Client: A tyrosine stands out on one helix of my target, a response regulator transcription factor from Gammaproteobacteria. The target sequence is MSDVLIVEDDLQLREMLCYFLRNVEGYSVDCLSSGEGATEIIMDRAPQLVLLDIQLPHTSGLSVLENLRQQGSTIPVIIMTANDNEITETNALTIGANDYITKPVRTNALRERIRKVLEQKPSIHSRV

My starting minibinder is MKKEFEEIMFELLDKIKNPKDRKFVWRQFLKAAEKTDGKKAVEYVNEQIEWWEDVLEIRDENQ

Predicted structure:
């Protein structure tokens, strides 16, 4: 089980994101290069967070997200999009995305959104 | 690859002390330079420079 699973078809962007999150931020990271079968893989691997590109060849990232939610997954999803089109962003949030990032991805924005999602995990307070 | 971008890229690479990281970032710059659309290539190289500058700044903060 990884901290972050990335779905991104652009090899260079995928490598940039993996390097930053693994080697600078210290997360365990899995990567998928396509949306095909991504829903099943995400359900099986159960990452703590999915970073999901909407613009995938042959499969919309929104379809992956919609399938996840229809199957009852509550795994947090942060959408990446090259388009500042409010309709696309609104559709993603309506389907159940937790946040979104507009490309080009900025390290501080990515860092903040991932930390926010992962830091919402239950604290160690259970021993009171 | 344009001369002005080469100098910026080498200056940034000099900030990376770990040889594996330096080689990885260098390969990323080479891939960026392979784009043939002059305007898109310049924009893409600038985005790469900004990304790696930010990454190095965060790495310094994490030390």
């Amino acid at each position: 089980m990884s901290d972050v699973l990335i779905v991104e078809d652009d090899l260079q962007l995928r490598e940039m994101l993996c390097y930053f999150l693994r080697n600078v931020e210290g997360y365990s990271v899995d990567c998928l290069s396509s949306g095909e079968g991504a829903t099943e893989i995400i359900m099986d691997r159960a990452p703590q967070l999915v970073l999901l590109d909407i613009q995938l060849p042959h499969t919309s990232g929104l379809s992956v997200l919609e399938n996840l939610r229809q199957q009852g997954s509550t795994i947090p999803v942060i959408i990446m999009t090259a388009n500042d089109n409010e309709i696309t962003e609104t559709n993603a949030l309506t389907i159940g995305a937790n946040d979104y990032i507009t490309k080009p991805v900025r390290t501080n924005a990515l860092r903040e959104r991932i930390r926010k999602v992962l830091e919402q995990k239950p604290s160690i307070h259970s021993r009171v | 690859m344009k001369k002005e971008f080469e100098e910026i890229m080498f200056e940034l690479l000099d900030k990376i002390k770990n040889p594996k990281d330096r080689k990885f970032v260098w390969r990323q710059f080479l891939k960026a330079a392979e784009k043939t659309d002059g305007k898109k290539a310049v924009e893409y190289v600038n985005e790469q420079i900004e990304w790696w500058e930010d990454v190095l700044e965060i790495r310094d903060e994490n030390q």

Consultant: That tyrosine is target Y19, which lies with M16 and F20 between polar Q12 and E15 on one side and R106, T107 and R111 on the other. The binder faces it with helices 2 and 3. Every structure and binding effect here, however plausible, is computed rather than measured.

Client: The start is our reference. In binder helix 3, Y44 hydrogen-bonds to target Q12, and I58 rests on target F20, V24 and R111. How would Y44R/I58R change the interaction?

Consultant: It is predicted to weaken it, and no reliable pose emerges. Arginine at 58 may be unwelcome between hydrophobic side chains and another arginine, though either replacement could be responsible.

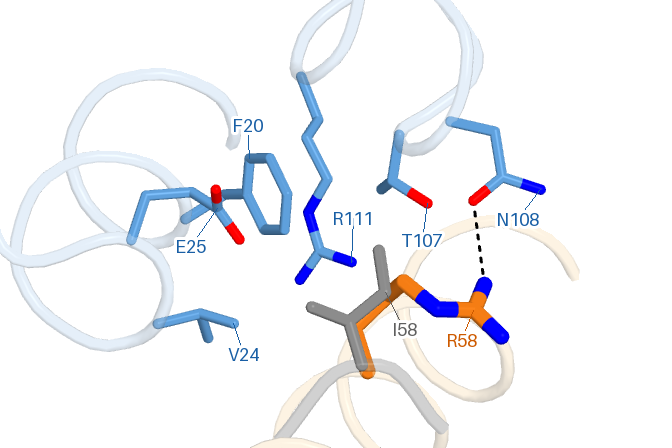
I58R near target F20, V24 and R111, with the old side chain gray, the new one orange and target residues blue. Here and below, any dashes link polar atoms that lie close in one sampled model; the description keeps to bonds found in a majority of the models.

Client: In helix 2, Q28 hydrogen-bonds to target Q12 and E15, and K31 forms a salt bridge with E15. Could Q28E/K31R give a tighter predicted hold?

Consultant: No, the predicted hold stays similar, so the reference stands. R31 preserves the bridge. E28 keeps a backbone hydrogen bond with Q12 but puts negative charge beside E15, which the arginine may offset.

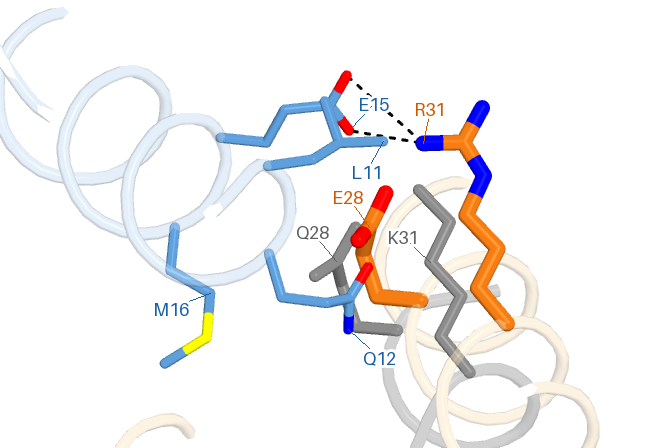
Q28E/K31R beside target Q12 and E15.

Client: Along helix 3, V55 sits on target Y19 and F20, R59 lies against V24, and E61 grazes R111. Is V55N/R59I/E61V predicted to bind less well than the reference?

Consultant: Yes, weaker binding is predicted, with no dependable pose. Polar asparagine probably suits the two aromatic rings poorly, but the three replacements cannot be separated.

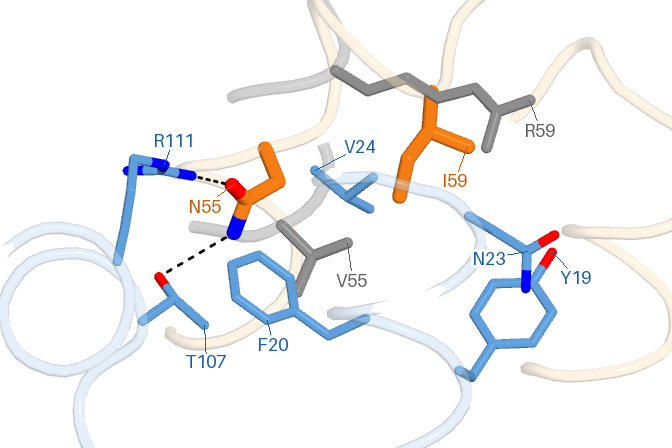
V55N/R59I near target Y19, F20 and V24.

Client: Binder D21 hydrogen-bonds to target Y19 and leans on it, while N62 bonds to the backbone of target V24. Would D21R/N62L help or hurt?

Consultant: Hurt, by prediction, and the binder's placement becomes uncertain. Leucine's side chain cannot hydrogen-bond, and arginine reverses the charge beside Y19, so both ends of the interface may suffer.

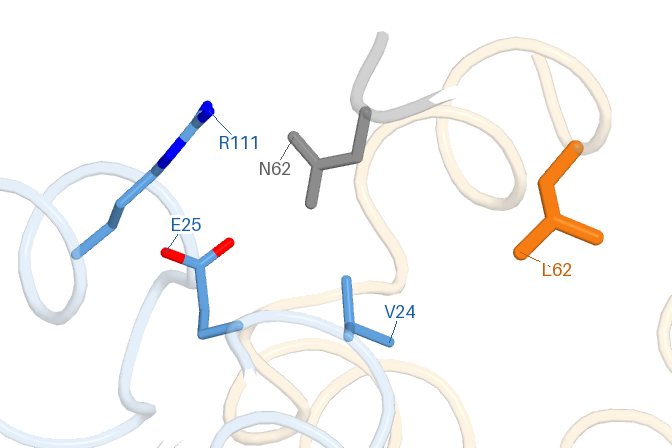
N62L near target V24 and E25, with the variant laid onto the earlier design's pose.

Client: Take D21 and V55, both on target Y19, and K31, paired with target E15. Say whether D21F/K31N/V55A raises predicted binding.

Consultant: It doesn't; predicted binding falls, again without a trustworthy pose. Alanine would cover less of the aromatic surface, and the other replacements remove a hydrogen-bonding group and a charge. Any of these could matter.

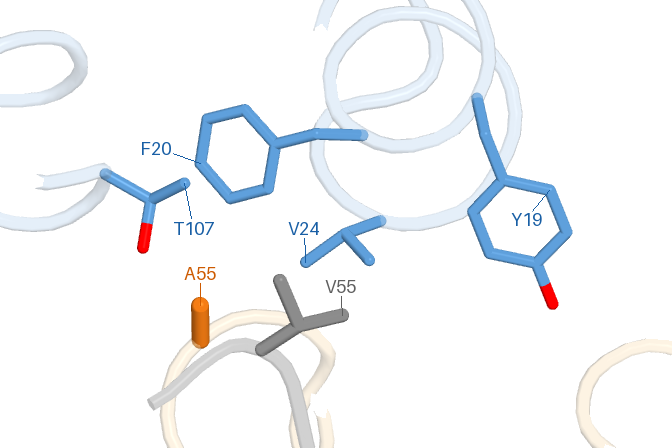
V55A near target Y19 and F20.

Client: Q48, in helix 3, hydrogen-bonds to target Q12 and touches M16. How would D21V/Q48S, which also alters that Y19 contact, change the interaction?

Consultant: Little change is predicted, so we keep the start. V21 makes no lasting contact, S48 retains only M16, and binder Q28 loses some bonds to Q12 and E15. The original hydrogen bonds at 21 and 48 therefore seem dispensable.

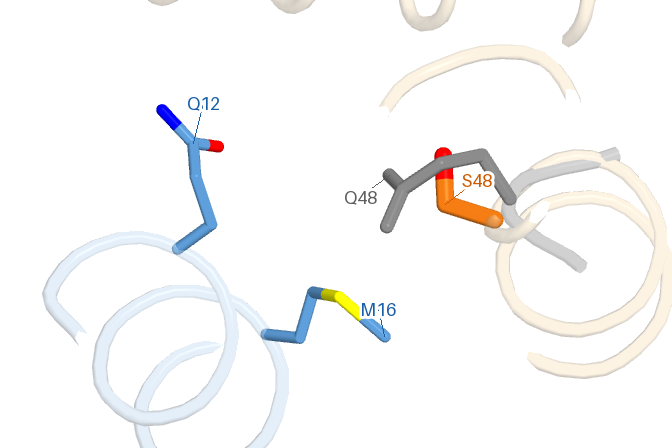
Q48S beside target Q12 and M16.

Client: E47, in helix 3, rests on target P104, and N62 has its bond to the V24 backbone. Could E47Y/N62D tighten the modelled hold?

Consultant: No, the computed hold is similar, and neither is kept. Y47 reaches target M16 and P104 and bonds to the V105 backbone, while D62 loses contact and binder Q48 releases Q12. Gains and losses may cancel.

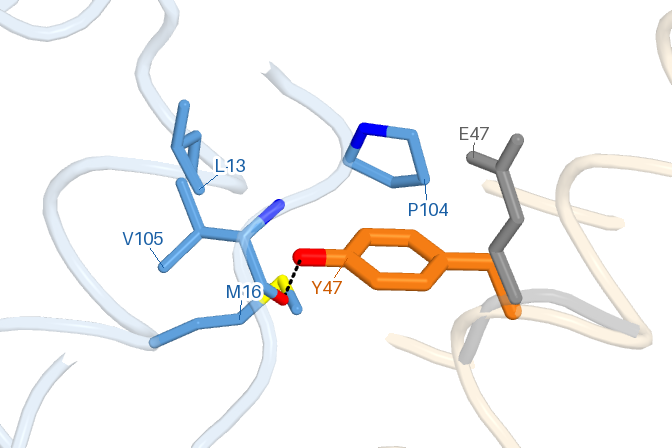
E47Y near target M16, P104 and V105.

Client: K20, in helix 2, has no stable partner, and Q48 meets target Q12 and M16. Is K20Q/Q48L expected to bind less well than the reference?

Consultant: No; much better binding is predicted, and this variant becomes the reference. Q20 settles against target Y19 with a backbone hydrogen bond, and D21 gains one too. Binder F24 reaches M16, and K35 bonds to Q12, although Y44 and N62 lose their hydrogen bonds. L48 only brushes M16, so the benefit may come from a resettled helix 2, with neither replacement individually credited.

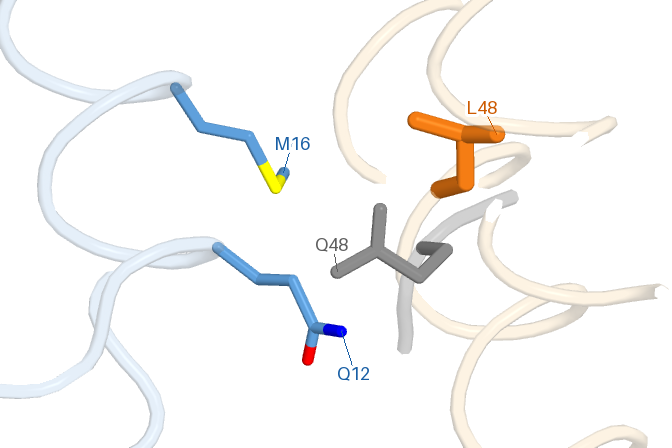
Q48L beside target Q12 and M16.

Client: Now three salt bridges: binder K31 with target E15, D54 with R106, and E61 with R111. D54 also touches T107. Would K31R/D54E/E61L help or hurt?

Consultant: Neither, really, in the prediction, so the reference stays. R31 and E54 preserve their bridges, and E54 adds hydrogen bonds to T107. L61 loses R111. Either that bridge matters little or the added bonds compensate.

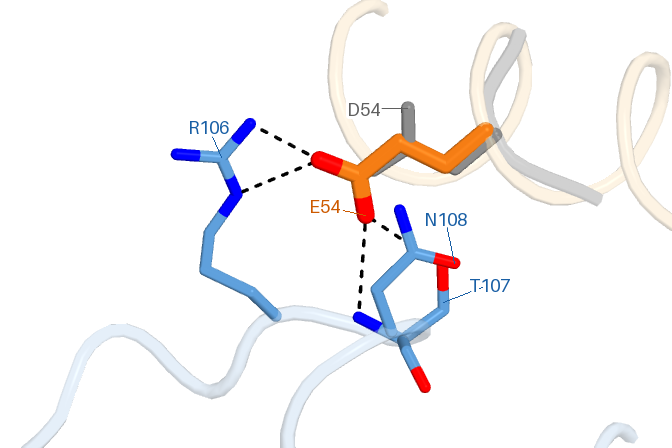
D54E beside target R106 and T107.

Client: Binder Q20 lies on target Y19, and D54 pairs with target R106. Say whether Q20F/D54Q raises predicted binding.

Consultant: It doesn't; predicted binding drops sharply. The new phenylalanine finds no steady partner, and the recently gained contacts of binder D21, F24 and K35 disappear. Q54 bonds to T107 but cannot form the salt bridge. Since glutamate was tolerated there, lost charge may contribute alongside the changes in helix 2.

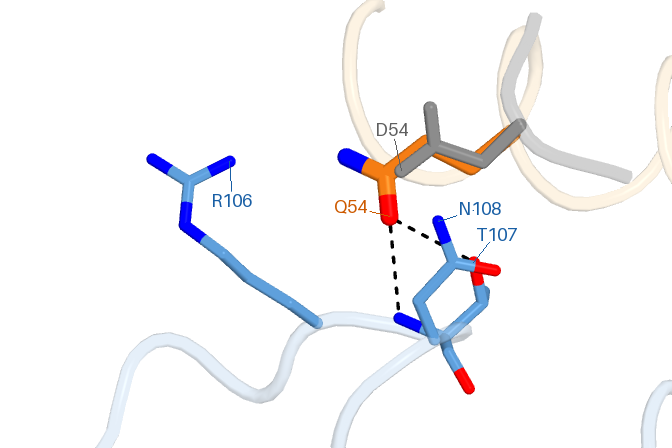
D54Q beside target R106 and T107.

Client: R59 bonds to the backbone of target N23 and touches V24. With Q20 on Y19 and E61 paired with R111, how would Q20L/R59Q/E61D change the interaction?

Consultant: It is expected to weaken it. L20 keeps the backbone bond to Y19 but not the packing, Q59 only skims V24, and D61 misses R111. Shorter reach at 59 and 61 may contribute, though an earlier variant lost R111 without net cost.

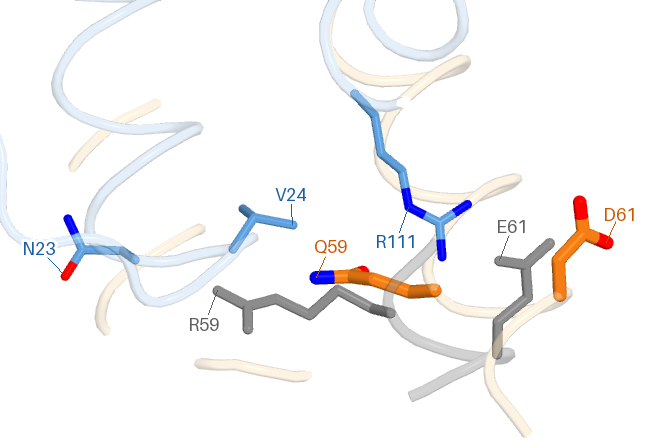
R59Q/E61D near target N23, V24 and R111.

Client: K35, in a binder loop, hydrogen-bonds to target Q12, and Y44 lies against it. Could K35T/Y44N give a tighter predicted hold?

Consultant: No, a looser hold is predicted. Both smaller side chains lose contact. Binder D21 also loses its backbone bond to Y19, F24 leaves M16 and Q28 releases E15, so the cost may reflect wider movement of helix 2.

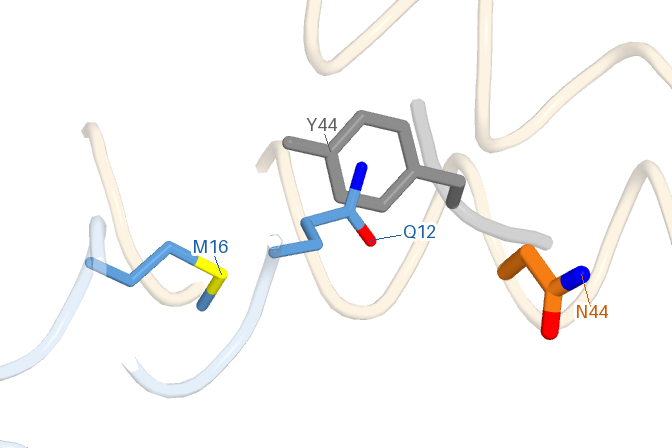
Y44N near target Q12 and M16.

Client: R27, in helix 2, has no regular contact, while I58 packs against target F20 and R111. Is weaker binding predicted for R27Y/I58L?

Consultant: Yes, much weaker binding is predicted. Y27 still has no partner and L58 keeps the same ones, so local contacts don't explain it. Elsewhere, helix 3 gains contacts while helix 2 loses some, including binder K31's bridge to target E15, suggesting an unfavorable shift.

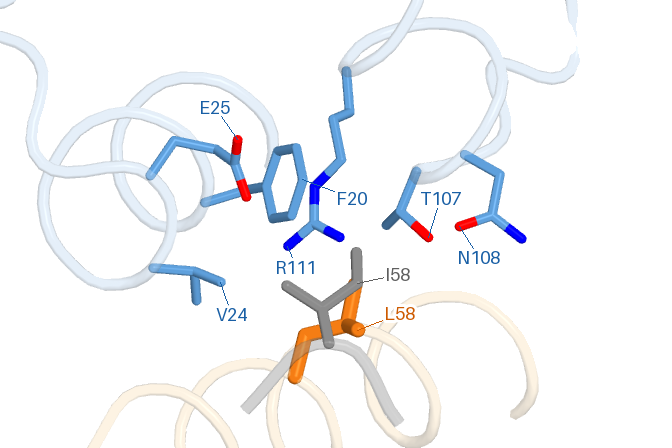
I58L near target F20, V24 and R111.

Client: D21 packs and hydrogen-bonds with target Y19, and L48 grazes M16. Would D21F/L48I help or hurt?

Consultant: Hurt, badly, by prediction, leaving no credible pose. Every variant with a large residue at 21 has fared poorly while valine was tolerated, which hints at crowding beside Y19. Isoleucine, being β-branched, may also suit the helix less than leucine.

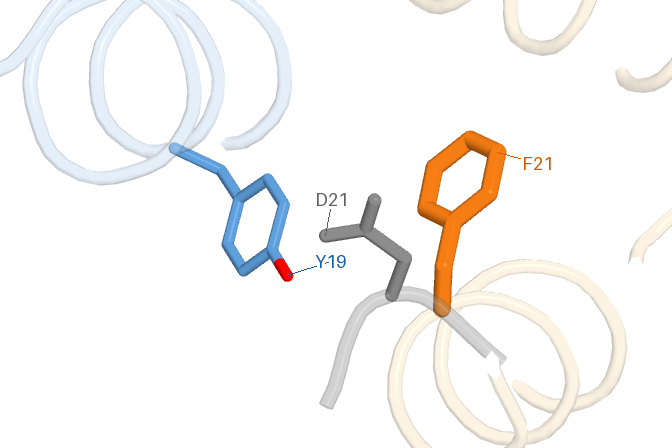
D21F beside target Y19, with the variant laid onto the earlier design's pose.

Client: Binder F24 covers target E15, M16 and Y19, K31 pairs with E15, and L48 lies near M16. Say whether F24M/K31G/L48P raises computed binding.

Consultant: It doesn't; computed binding falls steeply. M24 keeps E15 and Y19, but G31 loses the bridge, P48 scarcely reaches Q12, and D21 loses its bonds to Y19. Glycine and proline both tend to destabilize helices, making them the likelier culprits.

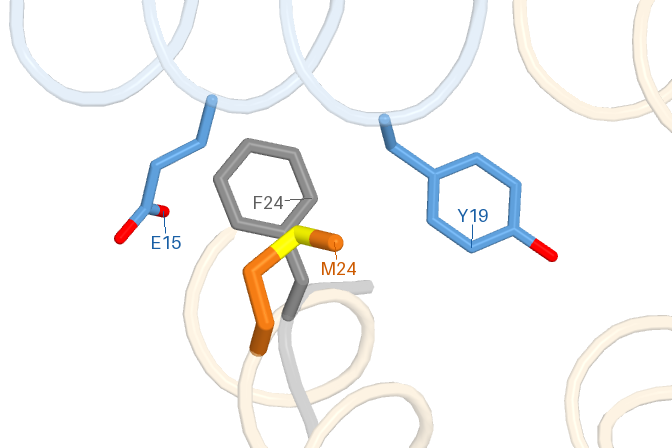
F24M beside target E15 and Y19, with the old binder laid onto the new pose.

Client: Neither W26 in helix 2 nor I49 in helix 3 consistently touches the target. How would W26Y/I49V change the interaction?

Consultant: It is predicted to strengthen it, giving a new reference. Neither new residue makes steady contact, though binder Q20 gains a bond to target N23 and K35 loses Q12. Smaller side chains might adjust how the helices sit together, but the contacts offer no clear explanation.

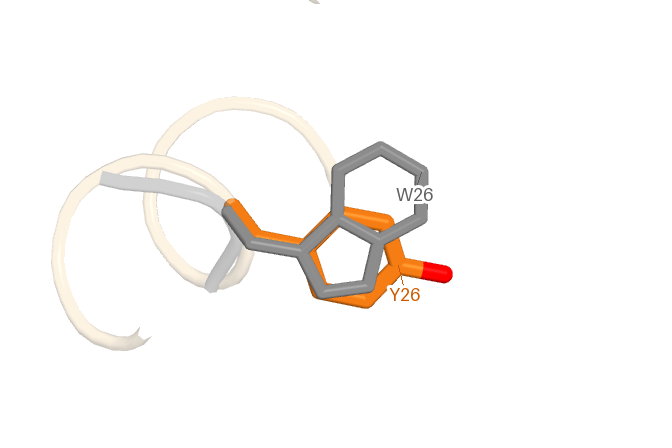
W26Y, with no target residue close enough to be drawn.

Client: Binder F24 still covers target E15, M16 and Y19, Y44 rests on Q12, and E47 brushes P104. Could F24M/Y44N/E47K tighten the modelled hold?

Consultant: Yes, a tighter hold is predicted, and all three are kept. M24 retains E15 and Y19, while N44 and K47 make no steady contact and Q20 leaves Y19 and N23. Binder R27 now forms a salt bridge with E15, and Q28 and L48 pack against Q12, perhaps given room by the smaller residues. F24M and Y44N each appeared in variants predicted to be weaker, so their value seems to depend on context.

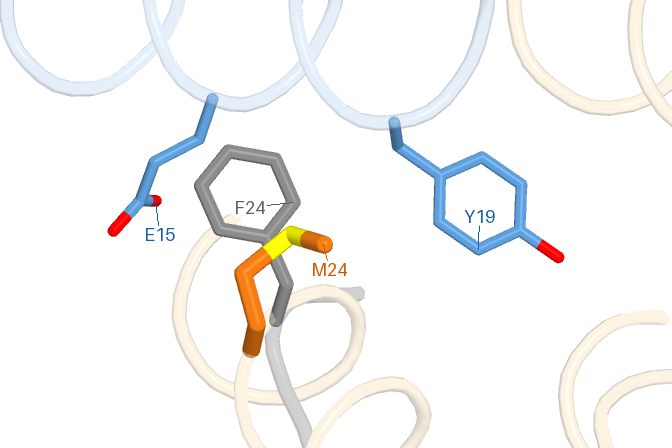
F24M beside target E15 and Y19, with the old binder laid onto the new pose.

Client: Which design is best overall?

Consultant: That last variant, carrying K20Q/F24M/W26Y/Y44N/E47K/Q48L/I49V. It has a confidently modelled interface and is predicted to bind far better than the start. Its sequence is MKKEFEEIMFELLDKIKNPQDRKMVYRQFLKAAEKTDGKKAVENVNKLVEWWEDVLEIRDENQ

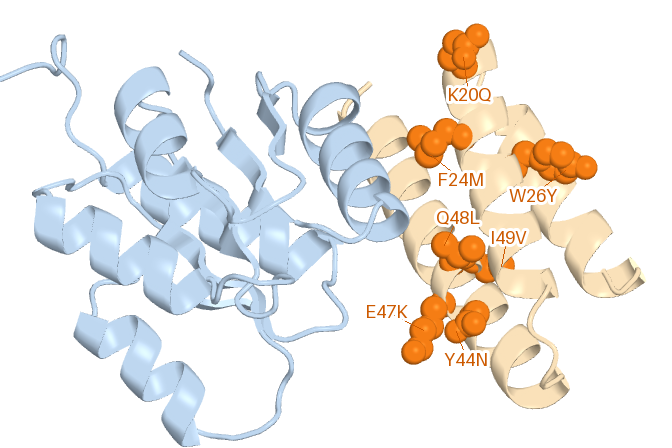
The whole final complex, with the target pale blue, the binder pale orange and side chains that differ from the start as orange spheres.

Client: What does this target want from a binder?

Consultant: The predictions favor a hydrophobic face on helix 3. Binder W51 covers target M16, L17, F20, V105 and T107, and W52 covers M16 and Y19, though neither was ever replaced. Aliphatic V55 and I58 complete the cover over Y19, F20 and V24, with long R59 and hydrogen-bonding N62 at the edge.

Around that core, they favor acids at binder 50 and 54 for target R106, a basic side chain such as R27 for target E15, and Q28 and L48 against target Q12. Target Y19 is best met by a compact residue at binder 21 and a hydrophobic one at 24.

With the caveat that replacements always came in groups, the predictions argue against bulk at 21, polar or charged residues at 55 and 58, losing the charge at 54, and glycine or proline within the helices. Extra hydrogen bonds do not guarantee better predicted binding, and positions away from the interface deserve attention too.